# Mutations at the interface of a minibinder and an HNH endonuclease

A phenylalanine in a loop of the target, an HNH endonuclease from Vibrionaceae, is the most distinctive residue of this site. It is the lone aromatic side chain in a patch of aliphatic, polar and charged residues, spread over a helix and the loops on either side.

Target sequence: MSNVVQFSMFSGSKKSNTTPPKKSLSPKASREQAALKQDNRCYFCGMHKEPKELNWLDKIGFKAKAHVICSTCNSAAKSRSMDELRIILALKAMDFRTIKIQQYLELREKGVQIDGVRDYKFYFETVE

The starting design is a helical minibinder of 83 residues: PSEEYKKALEDFKKALYANKSKLSKSDFNFSEGFLDIAKKRPKFAKNEKIVEYFAEADPEKMGEIKEAYDNLLNVYLEDEKRQ

The two are predicted to dock like this:
């Protein structure tokens, strides 16, 4: 009986012996805090961005609402494996933007190697 | 790269596009990928796997491309000797 009187009807939170209500972070504030933890750099390419230019990373294999990426990487990651994304970012870093991923994959299948692509590391792979 | 190399690369490009309709998607993508690399990294003309690919290429479908590649490689090797 007393519990019903004390709670809002749609809240699942407990209310006993409670501290004052906490001010939760807004969705924007949470994203910007995650950006600060990454030194305002994209989780994939490491490009420095203003916090407002960084988006939640939402990709299979990564914890939801934990990391932020730039819009370029966000678009590139859609419908692509991490191997494909690594290739795209490596080619961009080497100024091989004219090489399409399918062209590179055919070269790789025949054993042609481009040194910088093979050794490319995502930003998250370089920080511990 | 030399002017001779640039001409040979352009000739390779022309041979590639002139034969595009005969090529599988795989052969076209490989050859176009090579073209784009060779623009920036001429020494890829002598890459072992590139040499092997064109040496084994089907003469019926890729003969003109192979001839252009052989010339490009020759020009690169002569450029390399001048250094």
């Amino acid at each position: 009986m007393s519990n019903v009187v004390q709670f809002s009807m749609f809240s699942g939170s407990k209310k006993s012996n409670t501290t004052p209500p906490k001010k939760s972070l807004s969705p924007k504030a949470s994203r910007e805090q995650a950006a600060l933890k990454q030194d305002n750099r994209c989780y994939f390419c490491g490009m420095h961005k203003e916090p407002k230019e960084l988006n939640w990373l939402d990709k299979i294999g990564f914890k939801a609402k934990a990391h932020v990426i730039c819009s370029t990487c966000n678009s590139a990651a859609k419908s692509r494996s991490m191997d494909e994304l690594r290739i795209i970012l490596a080619l961009k870093a080497m100024d091989f933007r004219t090489i399409k991923i399918q062209q590179y994959l055919e070269l790789r299948e025949k054993g042609v190697q481009i040194d910088g692509v093979r050794d490319y590391k995502f930003y998250f792979e370089t920080v511990e | 790269p030399s002017e001779e190399y640039k001409k040979a690369l352009e000739d390779f490009k022309k041979a590639l596009y002139a034969n595009k309709s005969k090529l599988s998607k795989s052969d076209f993508n490989f050859s176009e990928g090579f073209l784009d690399i060779a623009k920036k990294r001429p020494k890829f003309a002598k890459n072992e796997k590139i040499v092997e690919y064109f040496a084994e290429a089907d003469p019926e479908k890729m003969g003109e491309i192979k001839e252009a590649y052989d010339n490009l490689l020759n020009v690169y090797l002569e450029d390399e000797k001048r250094q």

The binder's second helix supplies much of the interface, running from target Glu106 past Gln103 and Ile99 to that phenylalanine, Phe96. Its third and fourth helices meet the target between Lys110 and Ile114. All the structures and binding outcomes here come from computation, and none has been measured. Each candidate is made from the best design so far, the template, and is compared with it.

1. The first candidate carries F34Q in helix 2, where the phenylalanine only grazes target Leu107. In this variant, predicted recognition of the target is intact, and the starting design remains the template. Glutamine makes the same marginal contact, which suggests that the ring contributes little to the interface.

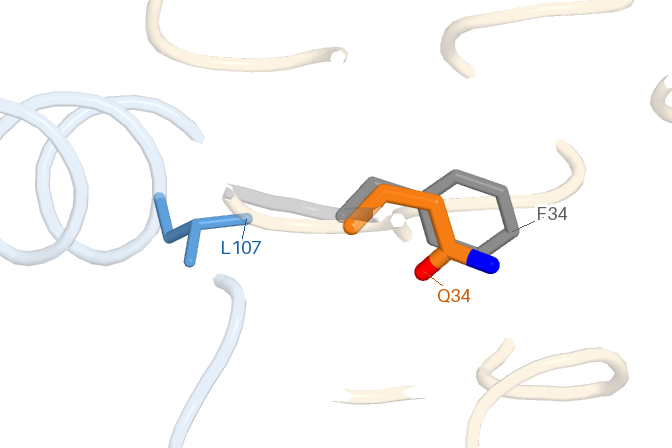
F34Q beside target Leu107, with the old side chain in gray, the new one in orange and the target in blue. The close-ups each come from a single predicted structure, whose polar contacts are dashed; a bond that most other predictions lack is treated as absent in the text.

2. Y53D replaces a helix 4 tyrosine that lies against target Lys110. If the binder takes on this mutation, its engagement with the target will likely be severely impaired. The complex cannot be modelled with confidence. An acid might seem a natural partner for lysine, but aspartate is short, and what probably matters here is a broad ring against the lysine's hydrocarbon stem.

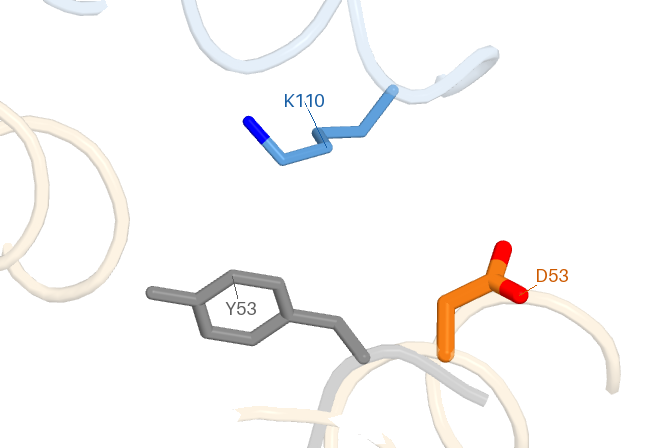
Y53D near target Lys110, with the variant laid onto the template's pose.

3. N29E changes a helix 2 asparagine that rests against target Gln103 and Glu106. Against the target, this variant is predicted to perform on par with the template, and it is not carried forward. Glutamate stays against Gln103 and adds a hydrogen bond to it, but leaves Glu106, so gain and loss may cancel.

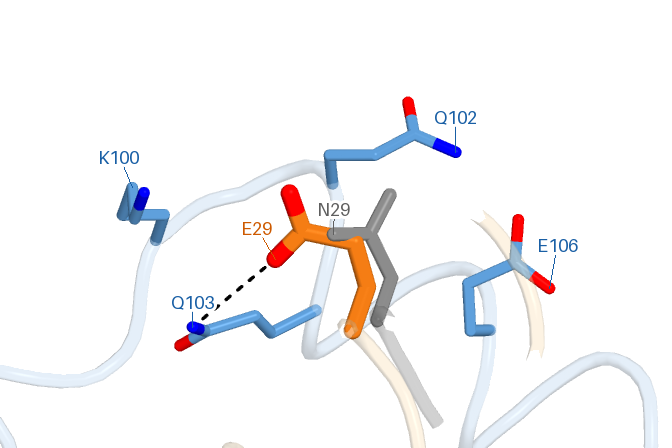
N29E with target Lys100, Gln102, Gln103 and Glu106.

4. G33N adds a side chain in helix 2, where glycine sits at the edge of contact with target Gln103 and Leu107. Where this mutation is made, the binder's computed affinity drops. No reliable placement emerges for the variant. Glycine may let the binder and target helices approach more closely than asparagine allows.

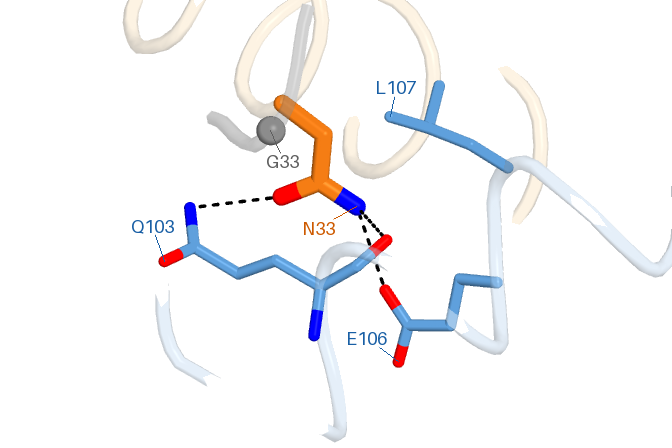
G33N with target Gln103, Glu106 and Leu107.

5. I50Y exchanges the helix 4 isoleucine that leans on target Val112 for an aromatic residue. Benchmarked against the template, the variant ranks far lower for predicted binding. Its bound arrangement is uncertain, but a long, rigid ring with a polar tip plausibly fits badly where two compact aliphatic side chains meet.

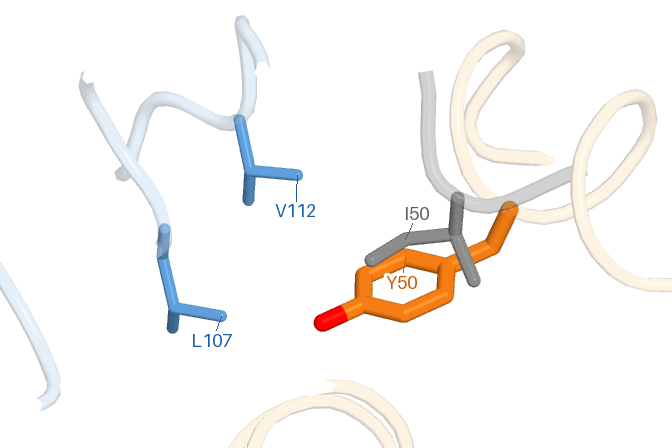
I50Y with target Leu107 and Val112.

6. This candidate combines F30R and K40I, both in helix 2. Binder Phe30 nestles among target Glu106, Leu107, Lys110 and Val112. Binder Lys40 lies against target Phe96 and holds Asp95 by a salt bridge and a hydrogen bond to its backbone. One would expect the variant to bind far more weakly than the template. There is no dependable model of its contacts. Losing either the aromatic packing or the charge pair could be responsible, and this candidate cannot separate them.

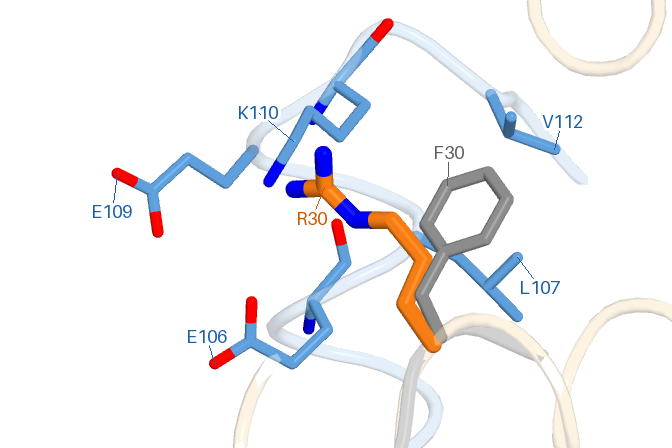
F30R laid onto the template's pose, with target Glu106, Leu107, Glu109, Lys110 and Val112.

7. F30Q changes only that phenylalanine, removing the ring from between target Glu106, Leu107, Lys110 and Val112. In this variant, predicted recognition of the target is much poorer, and the binder finds no convincing position. A neutral amide apparently cannot replace the ring's nonpolar surface. Losing Phe30 could therefore suffice to explain the previous result, though the effect of K40I remains unknown.

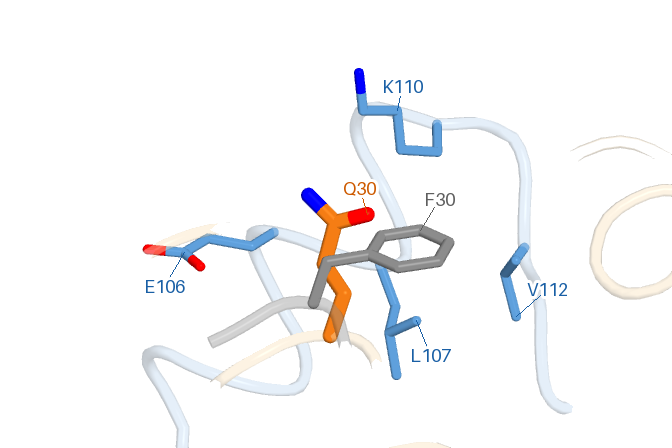
F30Q with target Glu106, Leu107, Lys110 and Val112.

8. K49M removes the charge from a helix 4 side chain that lies over target Gly111. With this mutation, the binder's engagement with the target will likely be greatly impaired. The modelled complex is too uncertain to interpret. Lysine shows no salt bridge to the target here and methionine is similar in size, so the contacts do not explain the loss.

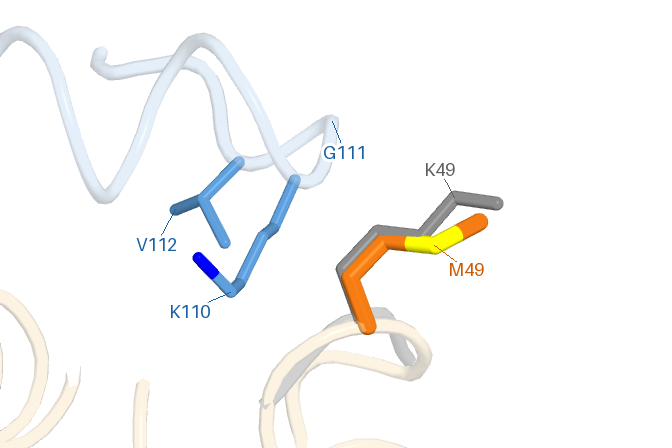
K49M with target Lys110, Gly111 and Val112.

9. G33A adds just a methyl group to the glycine that skims target Gln103 and Leu107. The variant is predicted to perform worse against the target than the template, and its binding geometry is unresolved. Alanine ordinarily favors a helix more than glycine does, so the result points to a shortage of room at this position.

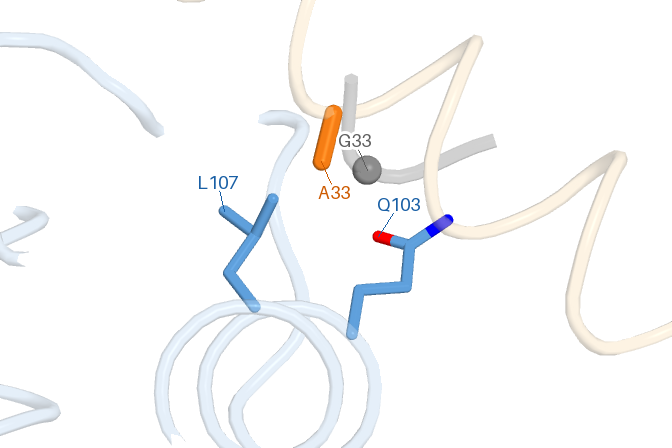
G33A with target Gln103 and Leu107.

10. D36Q replaces a helix 2 aspartate that touches target Ile99. Where this mutation is made, predicted affinity climbs, and the candidate becomes the template. Glutamine retains the Ile99 contact and reaches target Thr98, both touching it and forming a hydrogen bond. Elsewhere, binder Ile37 picks up target Phe96, while binder Glu32 loses its hydrogen bond to target Gln103. A longer, neutral side chain probably suits this partly nonpolar surface better than a carboxylate.

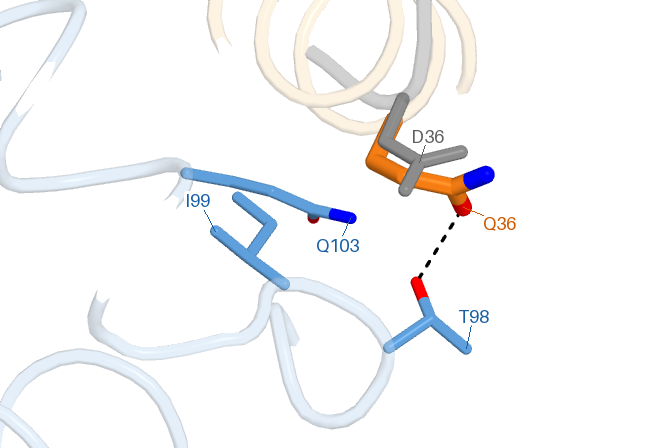
D36Q with target Thr98, Ile99 and Gln103.

11. On the template that now carries Gln36, S26K replaces a helix 2 serine hydrogen-bonded to target Glu106. Benchmarked against that template, the variant ranks about equally for predicted binding, so serine stays. Lysine lies along Glu106 and forms a salt bridge with target Glu109, and binder Asn29 gains contact with target Gln102. These additions may merely offset the lost hydrogen bond.

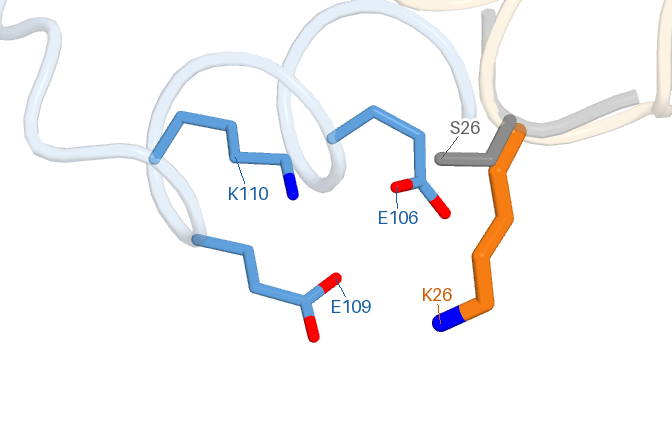
S26K with target Glu106, Glu109 and Lys110.

12. F12L and S26E come together. Binder Phe12, in helix 1, has no persistent contact with the target, while Ser26 has its hydrogen bond to target Glu106. One would expect this variant to bind about as tightly as the template, and neither mutation is kept. Leu12 likewise makes no lasting contact, and Glu26 rests against Glu106 despite their like charges. Binder Lys40 gains packing against target Asp95, and binder Ile37 loses target Phe96. Position 26 seems to tolerate either charge, perhaps because solvent screens it, though compensation by F12L is not excluded.

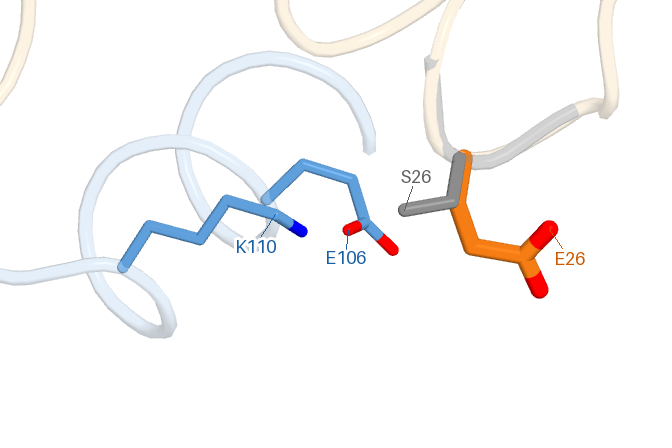
S26E with target Glu106 and Lys110.

13. G33W puts the largest side chain in place of the glycine, which in this template lightly brushes target Ile99, Gln103 and Leu107. In this variant, computed recognition of the target is far poorer, with no trustworthy structure for the complex. Taken with alanine and asparagine, tryptophan suggests that the helices pass too closely here to admit a side chain.

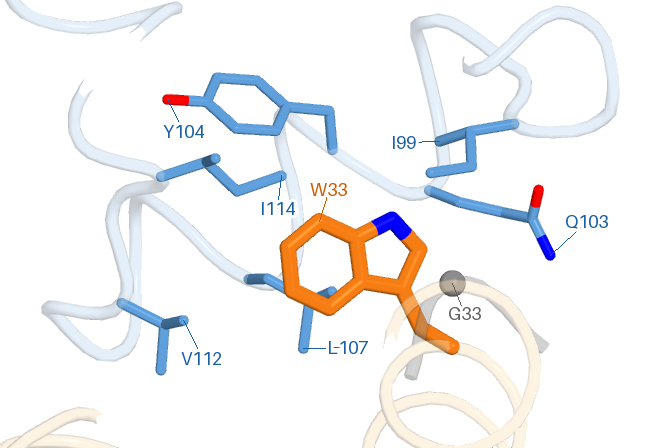
G33W with target Ile99, Gln103, Tyr104, Leu107, Val112 and Ile114.

14. F30Y adds a hydroxyl to the ring seated among target Glu106, Leu107, Lys110 and Val112. If the binder takes on this mutation, its engagement will likely be preserved, and the template is unchanged. Tyrosine keeps those contacts except Val112, while binder Lys40 gains packing against target Asp95. Set beside glutamine and arginine, it argues that the aromatic ring is the important feature.

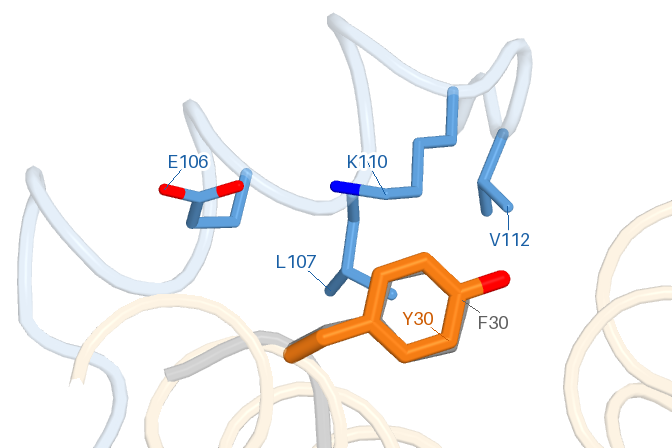
F30Y with target Glu106, Leu107, Lys110 and Val112.

15. This candidate pairs I37L in helix 2 with F44Y in helix 3. The isoleucine contacts target Phe96, Ile99 and Ile114, and the phenylalanine covers target Val112 and Ile114. Against the target, the variant is predicted to perform better than the template, and it takes over that role. Leu37 keeps the isoleucine's partners and adds target Leu107. Tyr44 gives up Val112, stays on Ile114 and hydrogen-bonds to the backbone of target Asp115. Binder Lys43 also forms a salt bridge with Asp115, binder Asn29 reaches target Gln102, and binder Glu32 regains its hydrogen bond to target Gln103. Fuller nonpolar packing and new polar anchors may both help, but neither mutation is tested alone.

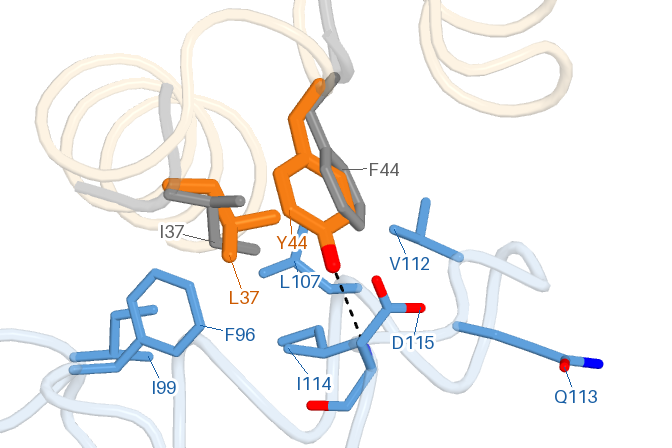
I37L and F44Y with target Phe96, Ile99, Leu107, Val112, Gln113, Ile114 and Asp115.

16. I50W, made on the template carrying Gln36, Leu37 and Tyr44, enlarges the helix 4 residue that meets target Val112. With this mutation, the binder's predicted affinity falls steeply. Tryptophan touches both Val112 and target Leu107, and binder Ser26 gains a hydrogen bond to target Lys110, but binder Tyr44 comes away from target Ile114. As with tyrosine at position 50, the bulk probably disturbs the surrounding fit, here outweighing the added contacts.

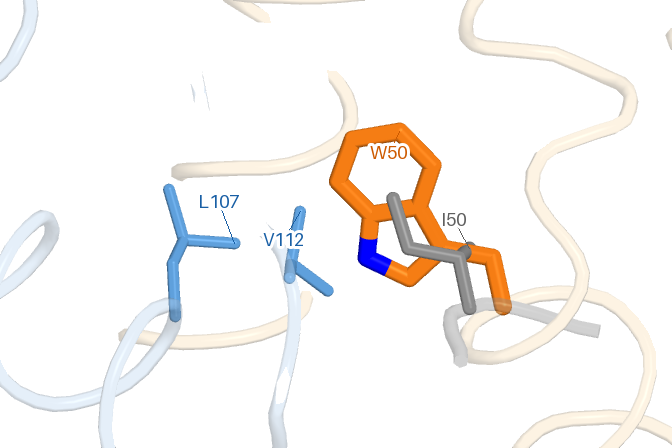
I50W with target Leu107 and Val112.

The best design overall is candidate 15, which carries D36Q, I37L and F44Y. It ranks far above the starting design for predicted binding, and its interface is modelled with confidence.

Final sequence: PSEEYKKALEDFKKALYANKSKLSKSDFNFSEGFLQLAKKRPKYAKNEKIVEYFAEADPEKMGEIKEAYDNLLNVYLEDEKRQ

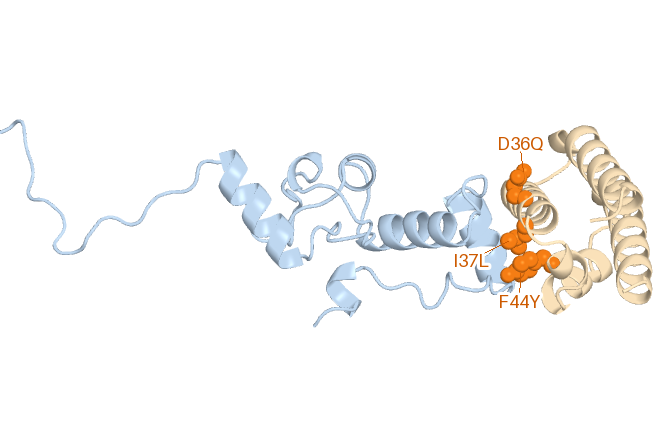
The whole final complex, with the target in pale blue, the binder in pale orange and the side chains that differ from the start as orange spheres.

The predictions favor a binder that covers the target's Phe96, Ile99, Leu107, Val112 and Ile114 with closely fitted nonpolar side chains. That means an aromatic ring at binder position 30, either phenylalanine or tyrosine, and a compact aliphatic residue such as isoleucine at 50. Leucine at 37 and tyrosine at 44 are favored as a pair, with the tyrosine also reaching the backbone of target Asp115. Glycine is preferred at binder position 33, apparently to leave room for the target helix, and tyrosine at 53 to lie against target Lys110.

Around that core, the predictions favor a neutral glutamine at binder position 36 that can reach target Thr98, and they favor keeping binder Lys49, for reasons that remain unclear. Binder Lys40 and Lys43 pair with target Asp95 and Asp115, although their separate contributions are untested. Binder positions 26, 29 and 34 accept the polar substitutions tried without clear gain. The changes to avoid are an added side chain at 33, an aromatic residue at 50, methionine at 49, and loss of the ring at 30 or 53.